Mutations in an antibody Fv modelled against a HicA family toxin

A tryptophan, the last residue of the target sequence, was the most distinctive feature of the site. The target was a type II toxin-antitoxin system HicA family toxin from Bacillota, and the binder was an antibody Fv. All structures and outcomes below came from computational prediction, and none was checked by experiment.

Target sequence: MTTDPMEKDVLEGILERKGFTHLNVRKHGNHLVIYSVEDDEKVNRARLTKVTAQYYQLGMADHRGKWESTPFRGTMDEMVTLLTNDFAFALAPW

Starting design: VH: QVQLVQSGAEVKKPGASVKVSCKAFGYTFTDYGIHWVRQAPGQGLEWVGWIISLHGYTNYAQKFQGRVTMTRDTSISTAYMELSRLRSDDTAVYYCARLTGYYGSLAIWGQGTMVTVSS VL: DIQMTQSPSSVSASVGDRVTIACRASESVKKALNWYQQRPGKAPQLLIYAASRLQSGVPSRFSGSGSGTDFTLTINSLQPEDFATYYCQQQYGFPLTFGGGTKLEIK

A model of the two together, with the target as the first chain:
Amino acid sequence: MTTDPMEKDVLEGILERKGFTHLNVRKHGNHLVIYSVEDDEKVNRARLTKVTAQYYQLGMADHRGKWESTPFRGTMDEMVTLLTNDFAFALAPW
Amino acid sequence: QVQLVQSGAEVKKPGASVKVSCKAFGYTFTDYGIHWVRQAPGQGLEWVGWIISLHGYTNYAQKFQGRVTMTRDTSISTAYMELSRLRSDDTAVYYCARLTGYYGSLAIWGQGTMVTVSS
Amino acid sequence: DIQMTQSPSSVSASVGDRVTIACRASESVKKALNWYQQRPGKAPQLLIYAASRLQSGVPSRFSGSGSGTDFTLTINSLQPEDFATYYCQQQYGFPLTFGGGTKLEIK
């Protein structure tokens, strides 16, 4: 299952609507990678990996940039809600 | 008004278990996870772990792996922390806390629950 | 784990003094650094988040600065109610970790 360009724009729009305007999204294979630019460096924060047409698996980058899987699957809106509520400290502009 | 209210003080013997509760008020419980932080008498703050209230998923500090279990009951907006095989150095005040705001800082704290482990 | 080291462990000062408390991280935490005030017998209260941002309701005599590994909390014109212990805490990496605390005693 691969991602398409519209999914990137939708995710960016959701993040902007929730006030996370410092976050960017890029497409990488079946991943939508959420990142920020901090001290002139790209810092990966989270990713949504497409599982089905409507469902994603959440991954988190640890503080050293290594990807860690989570058990969380859901719609893009559900994954963004989880990120902005319970993982807000992982997304914050540092 | 957002508030976390914890269960009362506990006195336990070494080898026993304790289960502390944290009841949430003033917000949708499943929207935010609950963090647990402890403080031994005269000592600093130590993060124990957290539970995602909606999914029940947990992440524990390595020091507590195998001895701590965090659960919740969404029907009564309550989180729990259970610590087993208690020893005297587990004597501490145990706080529950919730993130708030855009930066996700621990700004909402329960009143604390004193757990005393004595032989 | 990211270790947080506070200094000094205690300080005595008079009302009206300026007090500075230091916090050092074992690796960069960028600006993901919080400061808490804990009065005796009370839960910690968030003072400063994101290294330098005042939590709502916190008096302007409190300020925070720093980025990366070195951070300071400054209290200008110390007041009697500022008698407390102060903790830094990083939220850049898991597990969340706290400094050892700085006990501020009013002369």

Binder residues are marked HC (heavy chain) or LC (light chain), and unmarked residues belong to the target. Numbering is sequential along each chain and follows no antibody scheme. The parent is the best design at the time of each trial.

In the starting model, CDR-H2 lay against a largely hydrophobic patch of Pro71, Phe72, Leu82 and Phe87, while the CDR-H1 backbone hydrogen-bonded to Asn85 and Asp86. CDR-H3 reached Phe20 and the target's tail, and shared Phe89 and Trp94 with the light chain, which also met His63 and Arg64.

Trial 1. Against the target, the variant carrying HC Y103F and HC A107D was predicted to perform far worse than the parent. In the parent's CDR-H3, HC Tyr103 rested against Ala92, Pro93 and Trp94, whereas HC Ala107 had no consistent target contact. The variant could not be placed reliably, so contacts could not explain the loss or assign it to either mutation. Both were discarded.

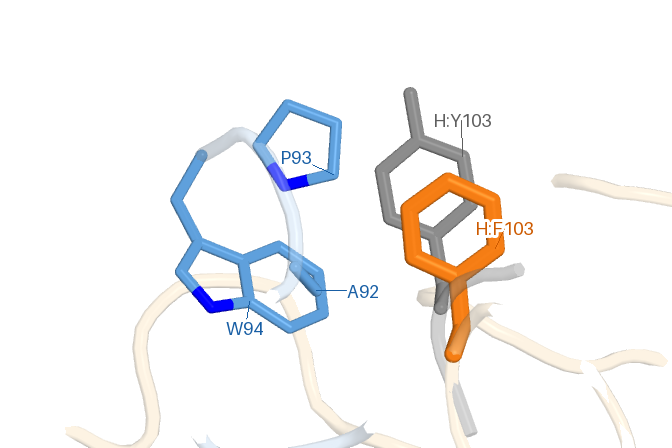
HC Y103F beside target Ala92, Pro93 and Trp94, with the old side chain in gray, the new one in orange and target residues in blue. Dashes in these pictures mark polar contacts in a single prediction; the text follows the consensus of the predictions, so the two can differ.

Trial 2. With HC Y57F made, the binder was expected to grip the target about as tightly as the parent did. Either ring at this CDR-H2 position lay against Pro71 and Phe72, suggesting that the hydroxyl contributed little. The parent was retained.

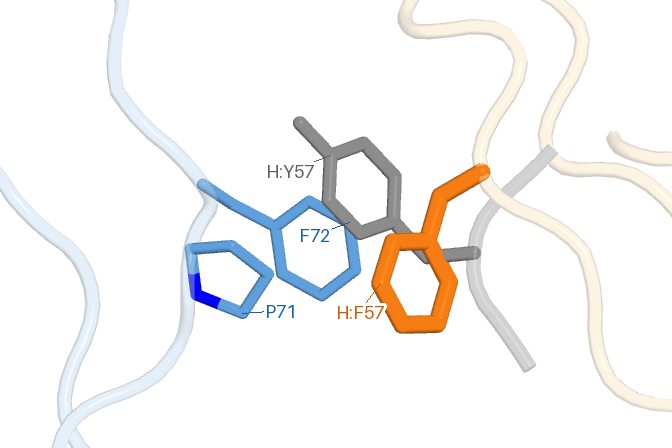
HC Y57F beside target Pro71 and Phe72.

Trial 3. Introducing LC Y92W gave no appreciable shift in predicted binding. The larger ring in CDR-L3 met His63 and Trp94, as tyrosine had, and found no new partner, while LC Lys30 lost contact with Trp94. The mutation was not kept.

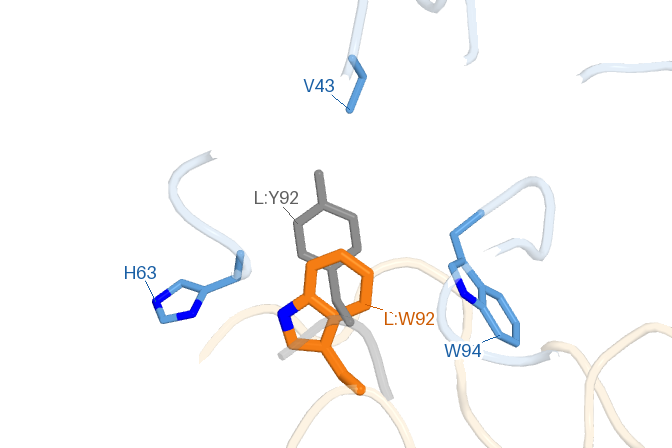
LC Y92W with target Val43, His63 and Trp94.

Trial 4. Relative to the parent, LC K30G was predicted to bind far worse. LC Lys30, in CDR-L1, had leaned on Trp94, and the variant yielded no reliable model of the complex. That contact had disappeared without penalty in trial 3, so its loss was an unlikely explanation on its own. Glycine may instead have made the loop too flexible. The lysine stayed.

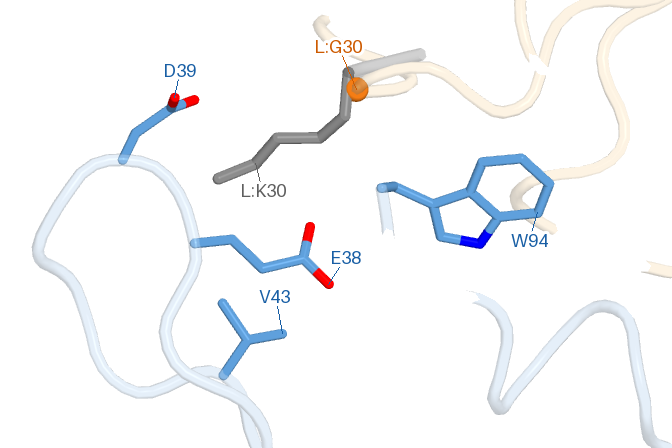
LC K30G, laid onto the parent's pose, with target Glu38, Asp39, Val43 and Trp94.

Trial 5. Grafting HC Y103F alone onto the parent left its modelled grip essentially unchanged. Phenylalanine preserved the contacts with Ala92, Pro93 and Trp94, so the ring appeared sufficient. By inference, the loss in trial 1 arose from HC A107D, alone or in the pairing, perhaps because a new charge disturbed the base of CDR-H3. The parent was retained.

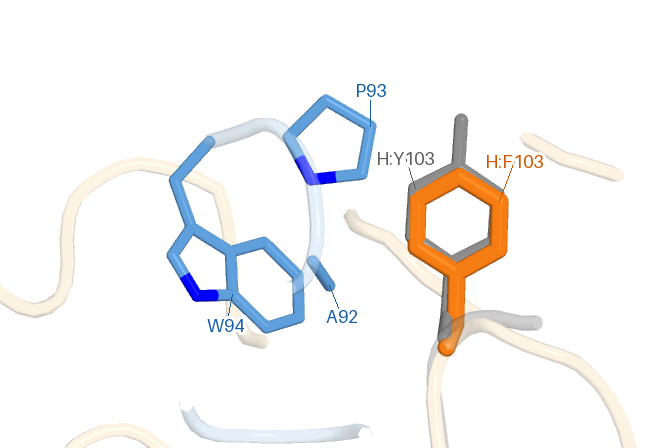
HC Y103F with target Ala92, Pro93 and Trp94.

Trial 6. The variant combining HC I52T and LC E27Q was computed to perform worse against the target than the parent. In CDR-H2, HC Ile52 had touched Phe72, Leu82 and Phe87, whereas the smaller, more polar threonine met Asp86 and Phe87. In CDR-L1, LC Glu27 had formed a hydrogen bond to His63 and a salt bridge with Arg64, whereas neutral glutamine bonded only to the His63 backbone. CDR-H1 also lost its contacts with Asn85 and Asp86, although new contacts formed elsewhere with Leu82, Phe87 and Glu38. Reduced hydrophobic packing or lost charge pairing could have been responsible, and neither mutation was kept.

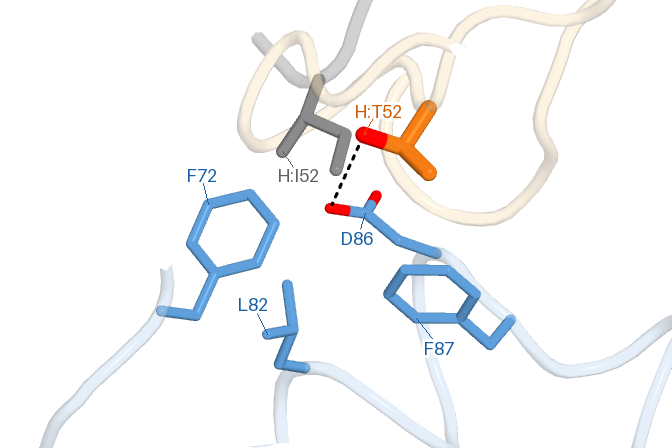
HC I52T among target Phe72, Leu82, Asp86 and Phe87.

Trial 7. Once HC Y102V was made, the binder was predicted to grip the target more tightly than the parent did. The CDR-H3 tyrosine had contacted Gly19, Phe20 and Pro93, with hydrogen bonds to His22 and the Gly19 backbone. Valine kept only the packing against Gly19 and Phe20, so the contacts did not explain the gain. A compact, branched side chain may have suited the loop better. This variant became the parent.

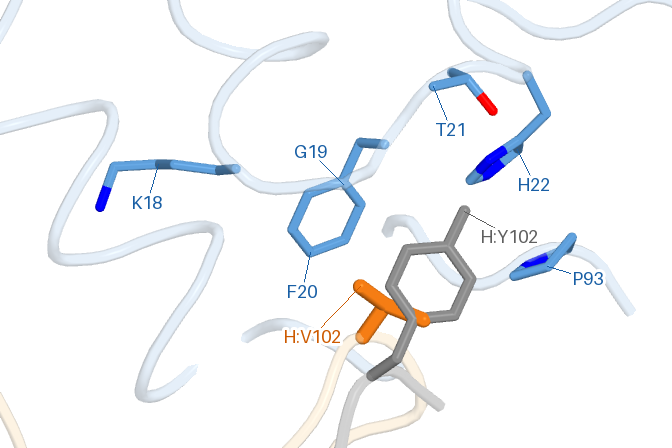
HC Y102V near target Gly19, Phe20, His22 and Pro93.

Trial 8. Introducing HC H55F brought an improvement in predicted binding. Histidine at this CDR-H2 position had touched only Phe72, while phenylalanine also reached Met79 and Leu82 on the neighbouring helix. A wholly nonpolar ring plausibly matched this hydrophobic surface better. Elsewhere, Trp94 gained contact with LC Lys31 and lost it with LC Gln91. The mutation was carried forward.

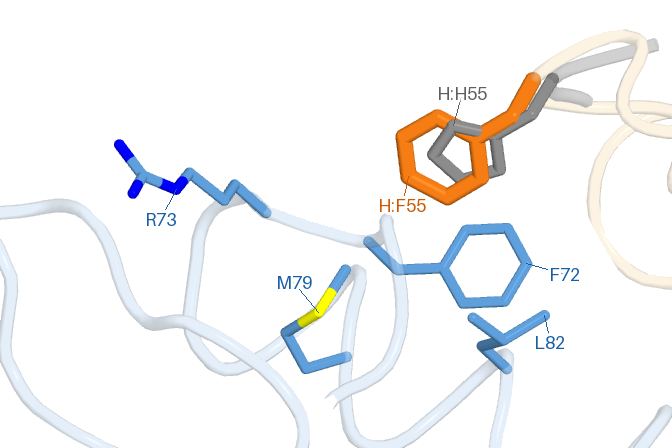
HC H55F with target Phe72, Arg73, Met79 and Leu82.

Trial 9. Compared with the parent, LC A32I was expected to bind worse. The small CDR-L1 alanine had sat against Trp94, but isoleucine met Ala92 instead. HC Tyr103 also lost Trp94 and HC Leu54 lost Glu78, although LC Lys30 picked up Trp94 and new contacts formed with Phe89. The added bulk may have displaced the target's tryptophan from its place between the chains. The alanine was retained.

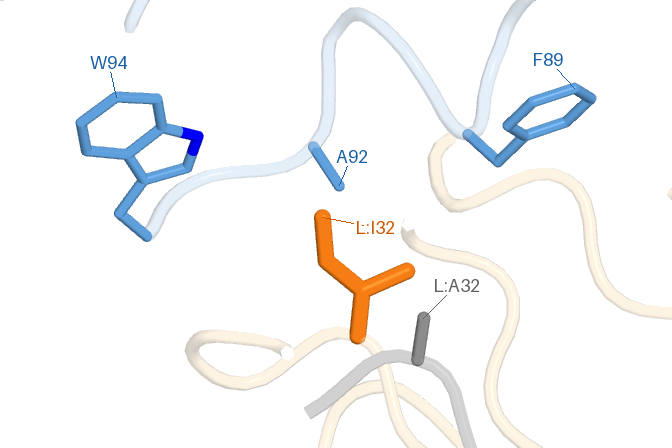
LC A32I with target Phe89, Ala92 and Trp94.

Trial 10. Placing HC Y57V on the parent left its predicted hold on the target about the same. Valine kept the contact with Phe72 but no longer reached Pro71, and HC Phe55 lost Leu82. An aromatic ring therefore seemed unnecessary here, though removing it brought no advantage. The parent was unchanged.

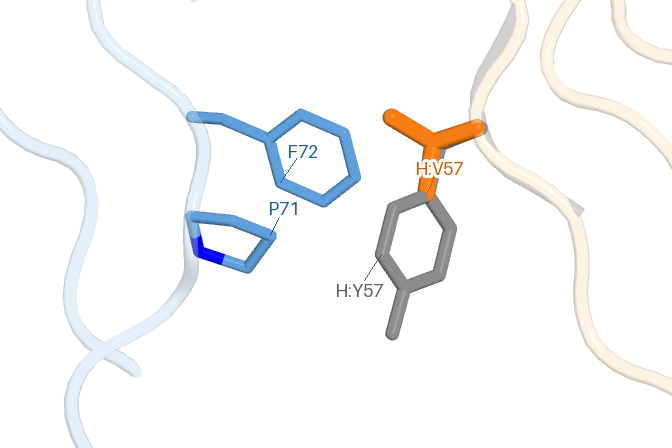
HC Y57V beside target Pro71 and Phe72.

Trial 11. Against the target, the LC K30R variant was predicted to perform on par with the parent. In this parent the lysine had no consistent target contact, whereas arginine formed a salt bridge with Glu38. Exposed charge pairs often repay little more than the cost of shedding water, which may explain the lack of benefit. The mutation was not adopted.

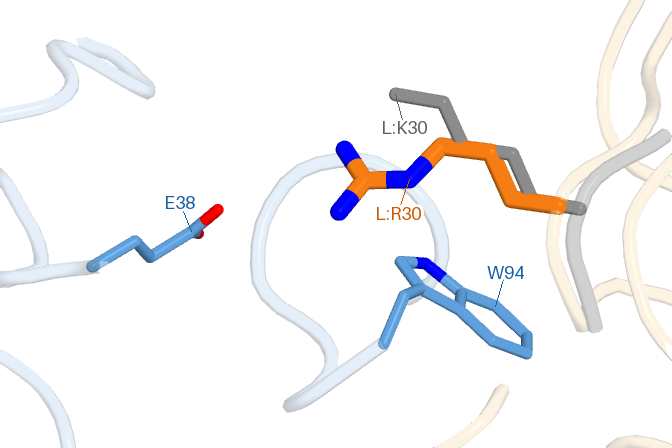
LC K30R with target Glu38 and Trp94.

Trial 12. Once HC Y57V and LC P95T were made together, the binder was expected to grip the target more tightly than the parent did. HC Val57 again kept Phe72 and gave up Pro71, while neither proline nor threonine at the CDR-L3 position consistently touched the target. LC Phe94 gained Met60, LC Lys30 regained Trp94, and HC Ile52 replaced HC Trp50 against Asp86. Meanwhile, HC Phe55 lost Leu82 and HC Val102 lost Gly19. Because HC Y57V alone had been neutral, the gain appeared to require LC P95T, by itself or in combination, possibly because removing proline let CDR-L3 settle differently. Both mutations were carried forward.

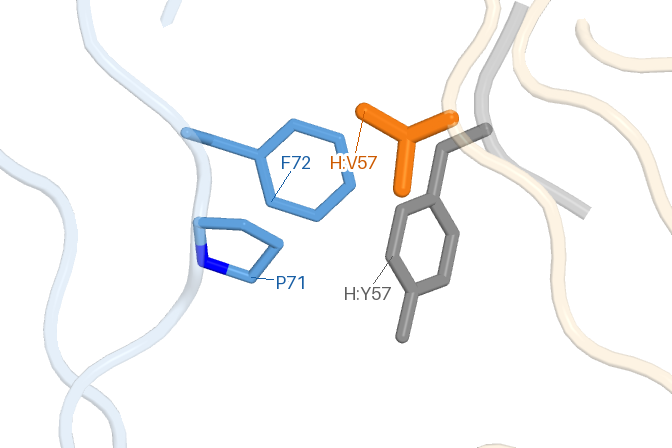
HC Y57V with target Pro71 and Phe72.

Trial 13. Introducing LC G93P produced a decline in predicted binding. The CDR-L3 glycine had only grazed Phe89, whereas proline lay against Glu68. Its loop neighbours gained contacts with Asp62, His63 and Phe89, but HC Asp31 lost Thr81, HC Ile52 lost Phe87 and HC Tyr103 lost Trp94. Proline's restricted backbone may have reshaped the loop at the heavy chain's expense. The glycine stayed.

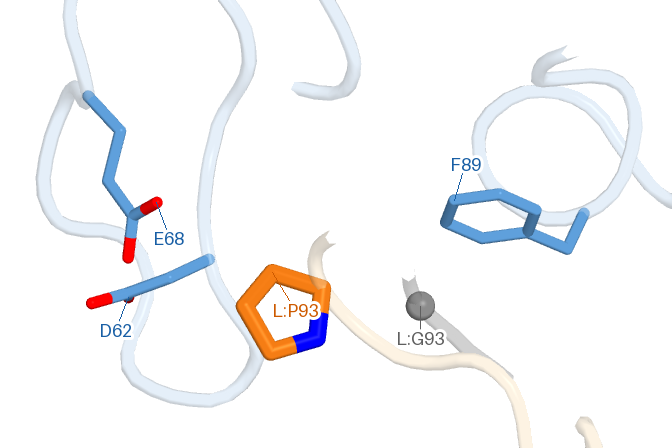
LC G93P near target Asp62, Glu68 and Phe89.

Trial 14. Relative to the parent, LC F94M was computed to bind about the same. Methionine reproduced the CDR-L3 phenylalanine's contacts with Met60, Phe87 and Phe89, although LC Lys30 lost Trp94. This patch apparently accepted a sizeable hydrophobic side chain with or without a ring. The parent was retained.

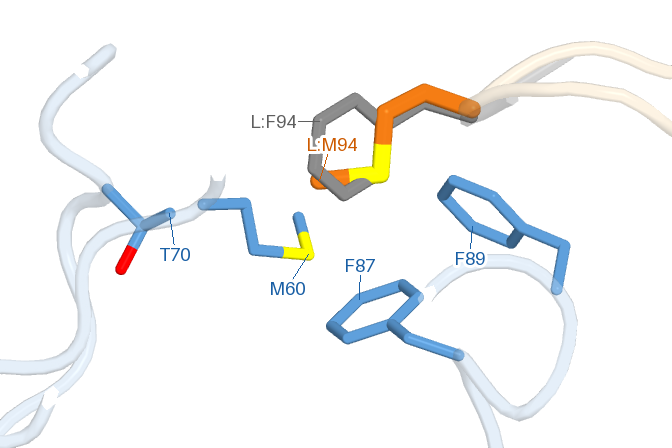
LC F94M among target Met60, Thr70, Phe87 and Phe89.

Trial 15. Grafting LC A32D onto the parent loosened its modelled grip on the target. Aspartate touched Phe89 where alanine had touched Trp94, while HC Tyr103 lost Trp94 and LC Phe94 lost Phe89. As with isoleucine, a larger side chain seemed to disrupt the packing around the tryptophan, and a charge among these aromatic residues may have added a cost. The mutation was discarded.

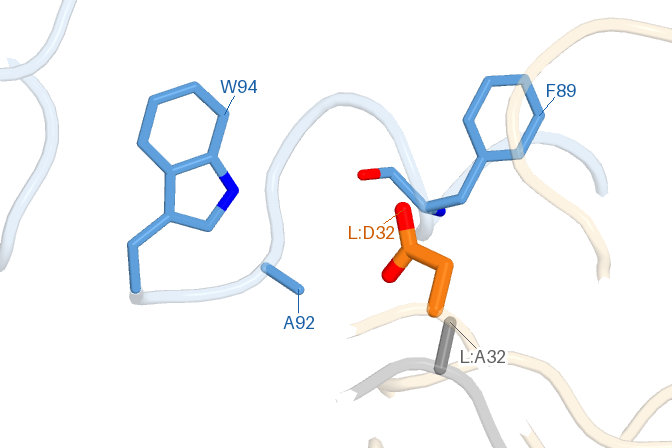
LC A32D with target Phe89, Ala92 and Trp94.

The best design overall came from trial 12 and carried HC H55F, HC Y57V, HC Y102V and LC P95T. It was predicted to bind far better than the starting design, and its interface was modelled with confidence.

Final design: VH: QVQLVQSGAEVKKPGASVKVSCKAFGYTFTDYGIHWVRQAPGQGLEWVGWIISLFGVTNYAQKFQGRVTMTRDTSISTAYMELSRLRSDDTAVYYCARLTGVYGSLAIWGQGTMVTVSS VL: DIQMTQSPSSVSASVGDRVTIACRASESVKKALNWYQQRPGKAPQLLIYAASRLQSGVPSRFSGSGSGTDFTLTINSLQPEDFATYYCQQQYGFTLTFGGGTKLEIK

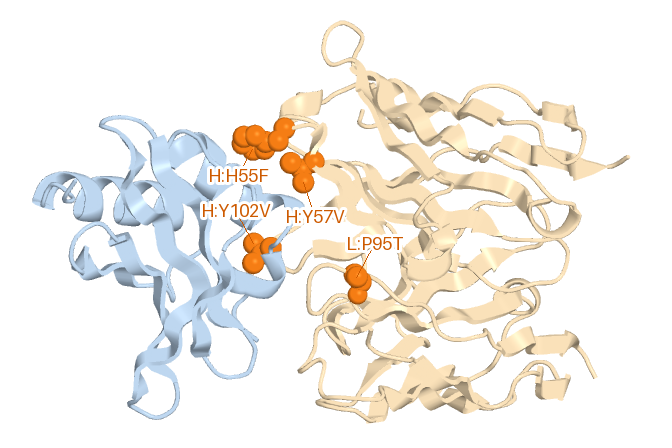
The final complex, with the target in pale blue, the binder in pale orange and side chains that differ from the start as orange spheres.

Taken together, the predictions favored nonpolar coverage of the target's hydrophobic surfaces. Phe72, Met79, Leu82 and Phe87 were served by HC Trp50, HC Ile52 and HC Phe55, while HC position 57 accepted tyrosine, phenylalanine or valine. Alongside them, the backbone of HC Asp31 and HC Gly33 held Asn85 and Asp86. Compact valine was preferred to tyrosine at HC position 102, against Phe20, and either phenylalanine or methionine at LC position 94 covered Met60, Phe87 and Phe89. The target's Trp94 was best accommodated by an aromatic ring at HC position 103 and a small alanine at LC position 32.

Loop shape also appeared to matter: the predictions favored lysine or arginine at LC position 30, glycine at LC position 93 and, together with HC Val57, threonine at LC position 95. They disfavored bulk or negative charge at LC position 32, glycine at LC position 30 and proline at LC position 93, as well as the pairing of HC I52T with LC E27Q and, by inference, aspartate at HC position 107.